The target was the molybdopterin synthase sulfur carrier subunit from Algoriphagus. The starting design was a nanobody (VHH) of 116 residues, and it did not settle into any reliable position on the target.

Target sequence: MAEKLIIKAFGMVAEEIGQSEIWLDSVSDTQELLAILKERYPGLEGMKFSLAVDKELVSENQKIDGAREVALLPPFSGG

Starting design: QVQLQESGGGLVQAGGSLRLSCVASGRTSKLAMNVWFRQAPGKERKFVAAIIDTLELSAESVKGRFTISRDNAKNTVHLQMNSLKPEDTAVYYCHSEGFNSGKEYWGKGTQVTVSS

Predicted structure:
Amino acid sequence: MAEKLIIKAFGMVAEEIGQSEIWLDSVSDTQELLAILKERYPGLEGMKFSLAVDKELVSENQKIDGAREVALLPPFSGG
Amino acid sequence: QVQLQESGGGLVQAGGSLRLSCVASGRTSKLAMNVWFRQAPGKERKFVAAIIDTLELSAESVKGRFTISRDNAKNTVHLQMNSLKPEDTAVYYCHSEGFNSGKEYWGKGTQVTVSS
């Protein structure tokens, strides 16, 4: 329970990985998270998607140790 | 085919509130994501808020003031806008994406004008 990170996938991202929720060991930042996900699910490598960490949309590499939840979302323009 | 229709825009004084609605019609059973964007004159369209399943997100500039919600029975998404500021003046667009299809749908927009 502690130090586990839940990854929730939506839309075409969920279709690619075949499930809507996965659990990972905690990671230090979003760059590390993406590397782990792309290694486990190679189909994500060429896919665009957005991240939200604990319900906050992120646009750059961001520290996430201590986070409880990351959402993988279909891409949308923030502006 | 899905069509989106926004409503609820208008003129309001600073500090006031508005509630926008976006009604979806057509083959709506696969809509997984609903997003509000806004575009001020001469500026790029910007993210405002999104609802994906039970996850609600909002832009930092509106956090705590705007609340997104969805009524699946009516295929309607709402944006409750409180404590409005002149900077919130824009055309607000409803956007949706189909689960598993990647198809994008856009409304025609509703004008929100906040006077000082």
């Amino acid at each position: 329970m502690a130090e586990k990170l839940i990854i929730k996938a939506f839309g075409m991202v969920a279709e690619e990985i075949g499930q809507s929720e996965i659990w990972l060991d905690s990671v230090s930042d979003t760059q590390e998270l993406l590397a782990i996900l792309k290694e486990r699910y190679p189909g994500l490598e060429g896919m665009k998607f957005s991240l939200a960490v604990d319900k906050e949309l992120v646009s750059e590499n961001q520290k996430i140790d201590g986070a409880r939840e990351v959402a993988l979302l279909p891409p949308f323009s923030g502006g | 085919q899905v069509q989106l229709q926004e409503s609820g825009g208008g003129l309001v004084q600073a500090g006031g509130s508005l509630r926008l609605s976006c009604v979806a019609s057509g083959r709506t059973s696969k809509l997984a994501m609903n997003v509000w964007f806004r575009q001020a004159p001469g500026k790029e369209r910007k993210f405002v808020a999104a609802i994906i399943d039970t996850l609600e997100l909002s832009a930092e500039s509106v956090k705590g003031r705007f609340t997104i919600s969805r009524d699946n029975a009516k295929n309607t998404v709402h944006l409750q806008m409180n404590s409005l500021k002149p900077e919130d003046t824009a055309v607000y667009y409803c956007h949706s994406e189909g689960f598993n299809s990647g198809k994008e749908y856009w409304g025609k927009g509703t004008q929100v004008t906040v006077s000082s």

Residues are numbered sequentially along each chain, without an antibody numbering scheme. All structures and effects on binding described here were computed, and none has been tested by experiment.

## Variant 1: E56Q and G102V

E56Q in CDR2 and G102V in CDR3 together performed about as well as the starting design in silico. One removed a negative charge and the other put a branched side chain on a flexible position, but the nanobody still had no defined placement. Neither was kept.

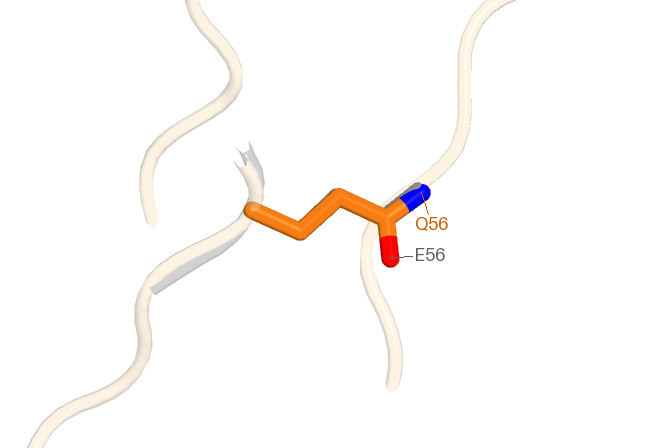
The E56Q site, with the old side chain gray and the new one orange; target residues, blue in these close-ups, are too distant to appear here. Here and below, any dashes link polar atoms that lie close in one sampled model; the description keeps to bonds found in a majority of the models.

## Variant 2: L55V and E56M

The CDR2 pair L55V and E56M underperformed the starting design in silico. It shortened one hydrophobic side chain and made its acidic neighbor nonpolar. With neither design reliably docked, contacts could not explain the decline.

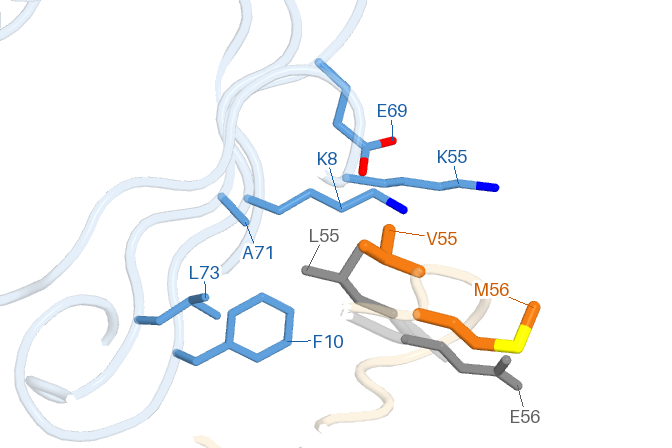
L55V and E56M, with target Lys8, Phe10, Lys55, Glu69, Ala71 and Leu73.

## Variant 3: M33N and L57M

Combining M33N in CDR1 with L57M in CDR2 also underperformed in silico. Asparagine is shorter and more polar than methionine, and methionine more flexible than leucine, but no dependable pose showed which difference mattered.

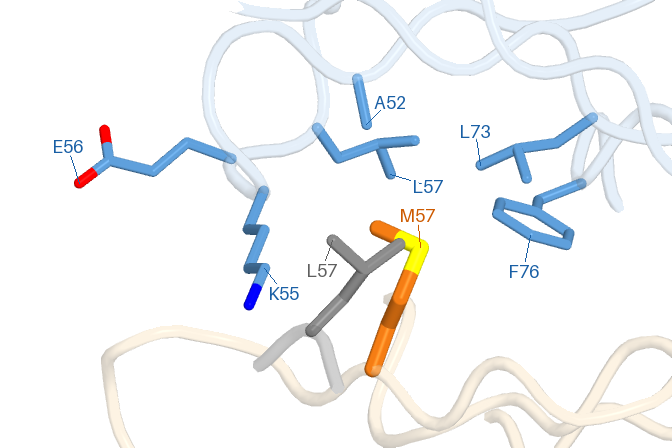
L57M, with target Ala52, Leu57, Leu73 and Phe76.

## Variant 4: M33I and I52F

With M33I in CDR1 and I52F in CDR2, performance in silico was essentially unchanged. Both positions stayed hydrophobic and the placement stayed uncertain, so the starting design remained the best design so far.

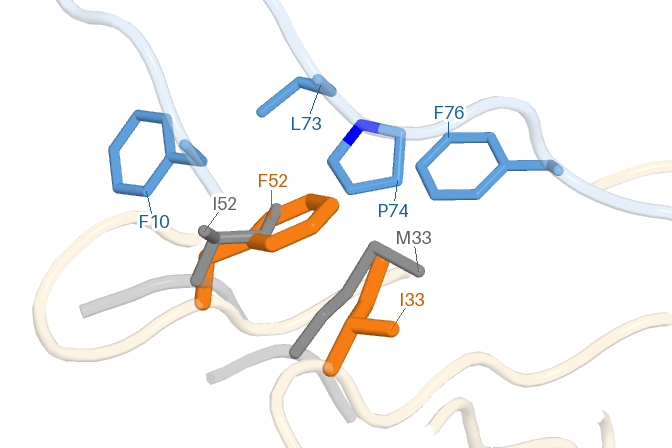
I52F and M33I, with target Phe10, Leu73, Pro74 and Phe76.

## Variant 5: L55Y and E97M

L55Y in CDR2, made with E97M in CDR3, outperformed the starting design in silico. A defined pose now emerged. Binder Tyr55 lay against target Lys8, Phe10, Lys55, Ala71 and Leu73 and formed a hydrogen bond with Glu69, while binder Met97 rested on target Pro75.

Tyrosine plausibly suited this mostly strand-based surface because its ring can cover nonpolar groups while its hydroxyl reaches a carboxylate. The mutations were not tested separately, and both were carried forward.

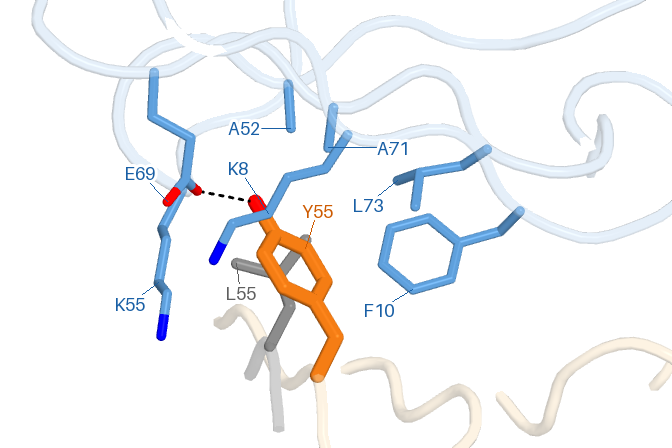
L55Y, with target Lys8, Phe10, Lys55, Glu69, Ala71 and Leu73.

## Variant 6: M33R, I52R and L57F

M33R in CDR1, with I52R and L57F in CDR2, underperformed the best design so far by a wide margin in silico. The defined pose was lost. Binder Met33 had contacted target Pro74 and Phe76, and binder Ile52 target Phe10 and Pro74. The binder's Leu57 had met the target's Lys55, Leu57 and Leu73. Charged arginines were probably ill suited to this nonpolar patch, and phenylalanine may have added crowding.

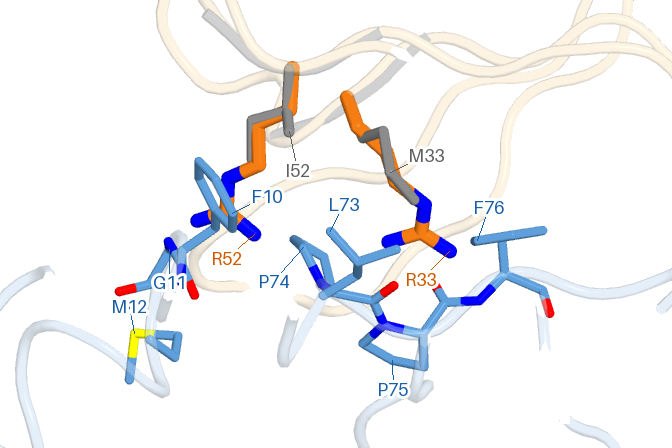
I52R and M33R laid onto the earlier design's pose, with target Phe10, Pro74 and Phe76.

## Variant 7: I52V and E104Q

I52V in CDR2 and E104Q in CDR3 roughly matched the best design so far in silico. Binder Val52 preserved isoleucine's contacts with target Phe10 and Pro74, suggesting that the smaller side chain sufficed. Binder Glu104 had hydrogen-bonded to target Ser77, whereas glutamine only grazed Ser77 and Gly79. The variant was not adopted.

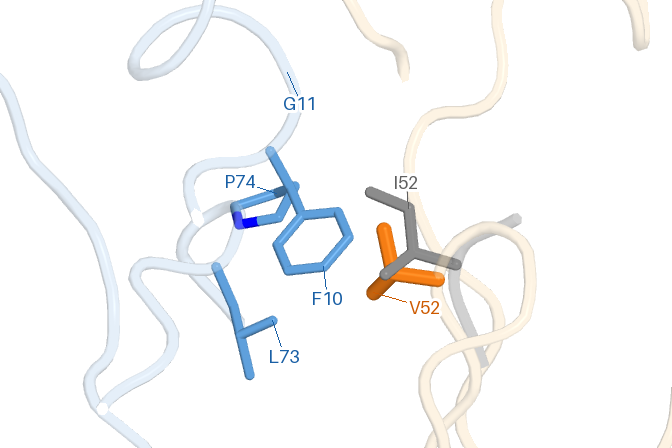
I52V, with target Phe10, Gly11, Leu73 and Pro74.

## Variant 8: I52V, L57V and S58Y

Three CDR2 mutations, I52V, L57V and S58Y, jointly outperformed the best design so far in silico. Binder Val52 kept target Phe10 and exchanged Pro74 for Leu73. Binder Val57 kept target Leu57 and Leu73 and exchanged Lys55 for Ala52. Where binder Ser58 had only brushed target Lys55, Tyr58 made backbone-to-backbone hydrogen bonds with target Lys55 and Leu57.

The smaller valines may have let the backbones approach and pair. Binder Glu60 also reached target Glu56, and binder Lys63 hydrogen-bonded to the backbone of target Asp54. Although some packing by binder Tyr55, Met97 and Phe99 was lost, all three mutations were kept.

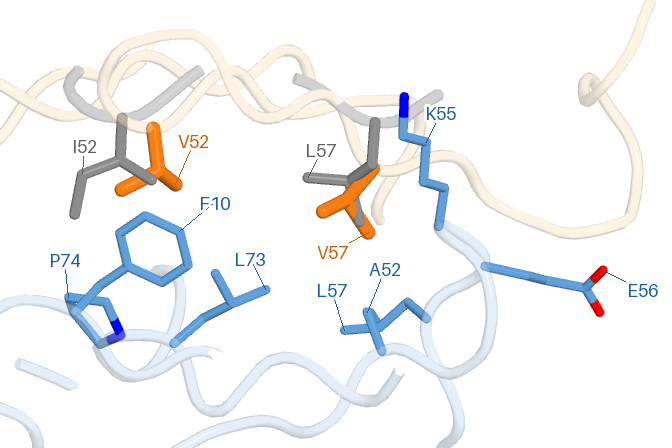
L57V and I52V, with target Phe10, Ala52, Leu57, Leu73 and Pro74.

## Variant 9: Y55N, V57L and E104D

The variant carrying Y55N and V57L in CDR2 and E104D in CDR3 underperformed severely in silico. No reliable pose remained. Asparagine probably could not replace binder Tyr55's broad packing and its reach to target Glu69. Restoring leucine at binder position 57 may also have disturbed the fit, while binder Glu104 had made only marginal contact with target Ser77 and Gly79.

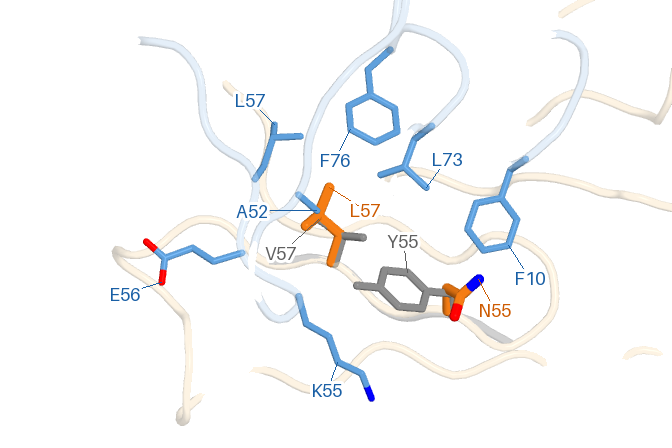
Y55N and V57L laid onto the earlier design's pose, with target Phe10, Ala52, Lys55, Leu57 and Leu73.

## Variant 10: M33W and E56Y

Introducing M33W in CDR1 and E56Y in CDR2 gave a variant that underperformed in silico. Binder Trp33 touched target Pro74 and Phe76, as methionine had, and binder Tyr56 leaned on target Lys55, which glutamate had scarcely reached. Binder Val52 and Tyr55 gained contacts with target Phe76 and Leu73, respectively, but Tyr55 lost target Lys8 and binder Phe99 lost target Gly11. The added bulk may have disturbed neighboring packing.

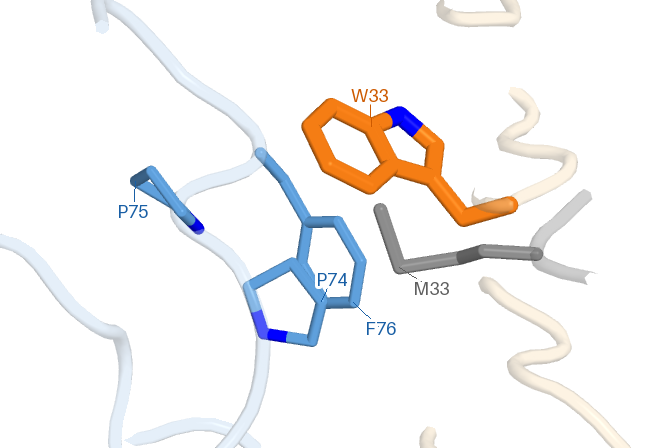
M33W, with target Pro74, Pro75 and Phe76.

## Variant 11: A50D and E104D

A50D in CDR2 plus E104D in CDR3 greatly underperformed the best design so far in silico. The nanobody no longer docked reliably. Binder Ala50 had sat against target Phe76, where a carboxylate would probably be shielded from water without a partner. However, E104D was also present in variant 9, so this peripheral mutation could not be cleared of blame.

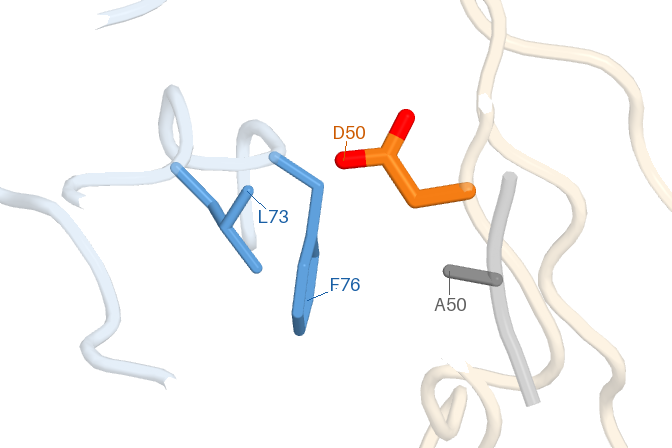
A50D, with target Leu73 and Phe76.

## Variant 12: Y55Q and F99K

Y55Q in CDR2 and F99K in CDR3 underperformed by a large margin in silico. The pose shifted. Binder Gln55 retained the hydrogen bond to target Glu69, but of tyrosine's packing partners only Phe10 remained. Binder Phe99 had covered target Gly11 and Pro74, whereas lysine found no lasting contact. The hydrogen bond apparently could not compensate for losing both aromatic rings.

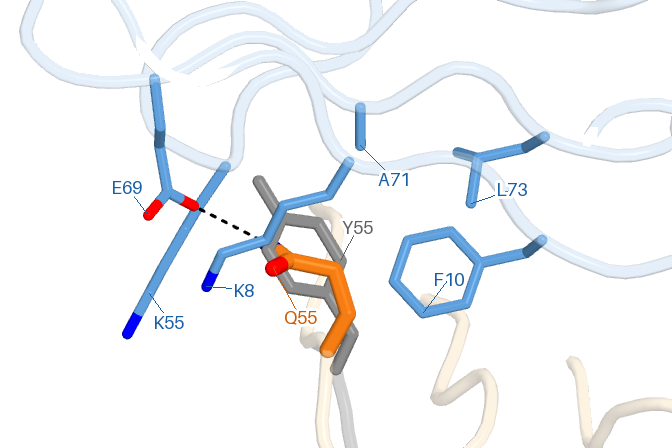
Y55Q, with target Lys8, Phe10, Lys55, Glu69, Ala71 and Leu73.

## Variant 13: A32Y and D53E

A32Y in CDR1 together with D53E in CDR2 outperformed the best design so far in silico. Neither original residue had consistently touched the target. Binder Tyr32 now packed against target Gly11 and Pro74 and hydrogen-bonded to the Gly11 backbone, which glycine leaves accessible. Binder Glu53 reached target Phe10, perhaps through its extra methylene group.

Binder Phe99 regained target Glu15, while binder Val52 lost target Leu73. The longer side chains seemed to extend the interface, and both were carried forward.

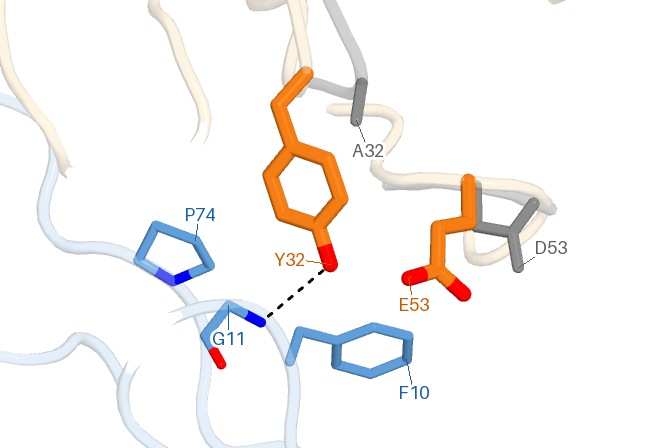
A32Y and D53E, with target Phe10, Gly11 and Pro74.

## Variant 14: Y58V and S101G

Y58V in CDR2 and S101G in CDR3 made little difference in silico. Binder Val58 maintained the backbone bonds to target Lys55 and Leu57, suggesting that these did not require a ring. Neither serine nor glycine at binder position 101 made steady contact. Binder Val57 additionally touched target Glu56, but the mutations were not kept.

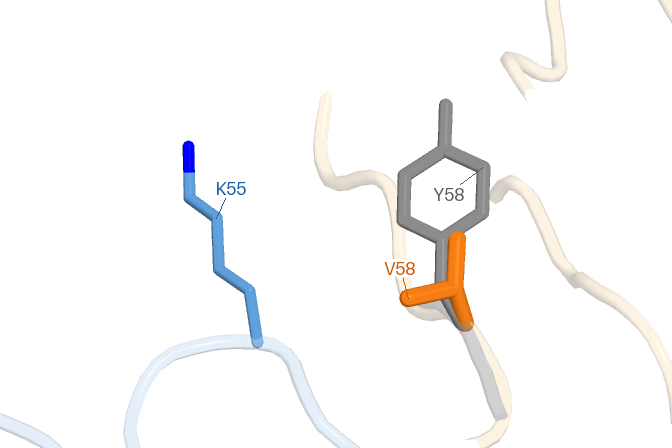
Y58V, with target Lys55.

## Variant 15: E56L and Y58D

Paired in CDR2, E56L and Y58D underperformed in silico. Binder Leu56 barely reached target Lys55, like glutamate before it, and binder Asp58 kept the backbone pairing. Binder Val52 and Val57 gained packing, but the hydrogen bonds from binder Tyr32 to target Gly11 and from binder Lys63 to target Asp54 disappeared. Those losses may explain the decline, as might placing aspartate near the target's acidic Glu56.

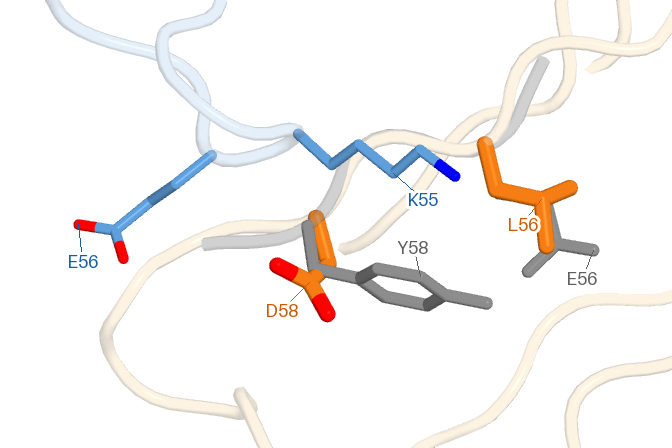
Y58D and E56L, with target Lys55 and Glu56.

## Variant 16: M97Q and K103E

The CDR3 mutations M97Q and K103E outperformed the best design so far in silico. Binder Met97 had by now only light contact with target Pro75, whereas Gln97 hydrogen-bonded to its backbone. Glutamine's amide can donate to a carbonyl, which offers a plausible explanation. Binder position 103 made no steady contact before or after, although its charge reversal may have contributed. Both were retained.

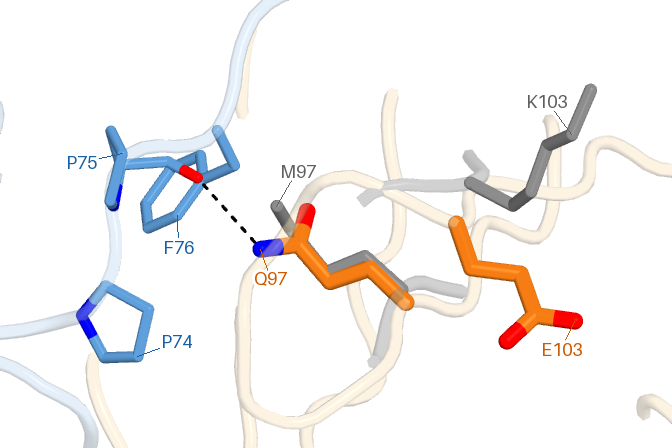
M97Q and K103E, with target Pro74, Pro75 and Phe76.

## Variant 17: T54D and S101T

T54D in CDR2 and S101T in CDR3 performed on a par with the best design so far in silico. Binder position 54 had no steady target contact with either residue. Binder Ser101 now lay against target Pro75, and threonine did the same. Neither mutation was adopted.

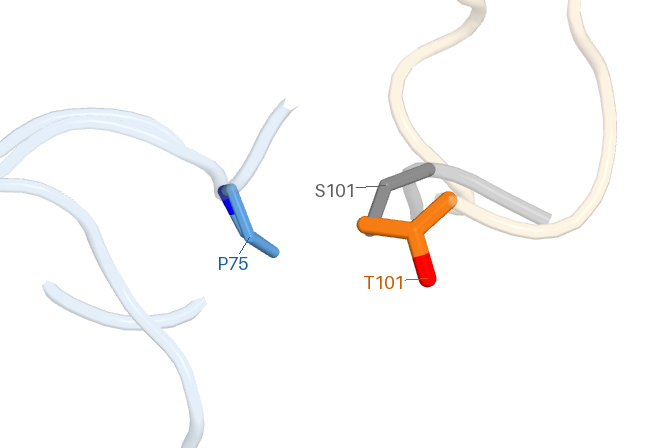
S101T, with target Pro75.

## The final design

Variant 16 was the best overall. It far outperformed the starting design in silico and had a confidently predicted interface. It carried A32Y, I52V, D53E, L55Y, L57V, S58Y, E97Q and K103E.

Final design: QVQLQESGGGLVQAGGSLRLSCVASGRTSKLYMNVWFRQAPGKERKFVAAIVETYEVYAESVKGRFTISRDNAKNTVHLQMNSLKPEDTAVYYCHSQGFNSGEEYWGKGTQVTVSS

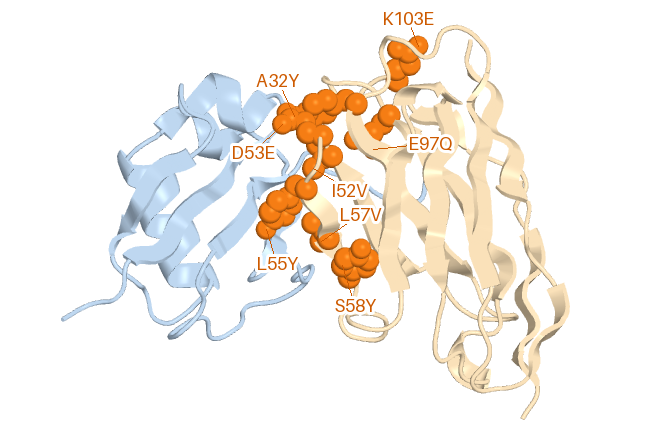
The final complex, with the target pale blue, the binder pale orange and side chains that differ from the start as orange spheres.

## What the target wants from a binder

The predictions favored aromatic side chains around target Phe10 and Gly11. Binder Tyr55 combined packing with a hydrogen bond to target Glu69, Tyr32 bonded to the Gly11 backbone, and Phe99 covered target Gly11, Met12 and Glu15. Binder Glu53 added contact with target Phe10.

They also favored modest nonpolar side chains at binder positions 33, 50, 52 and 57, facing target Phe10, Leu57, Leu73, Pro74 and Phe76, supported by binder Val35 and framework Phe47. Backbone recognition completed the interface: binder position 58, as tyrosine or valine, paired with target Lys55 and Leu57, while binder Lys63 and Gln97 bonded to target Asp54 and Pro75, respectively.

The predictions disfavored variants that put charge on the nonpolar patch, added bulk at binder positions 33 or 57, placed aspartate at 58, or gave up the rings at 55 and 99. Because mutations always came in groups, these preferences remain inferences about individual positions.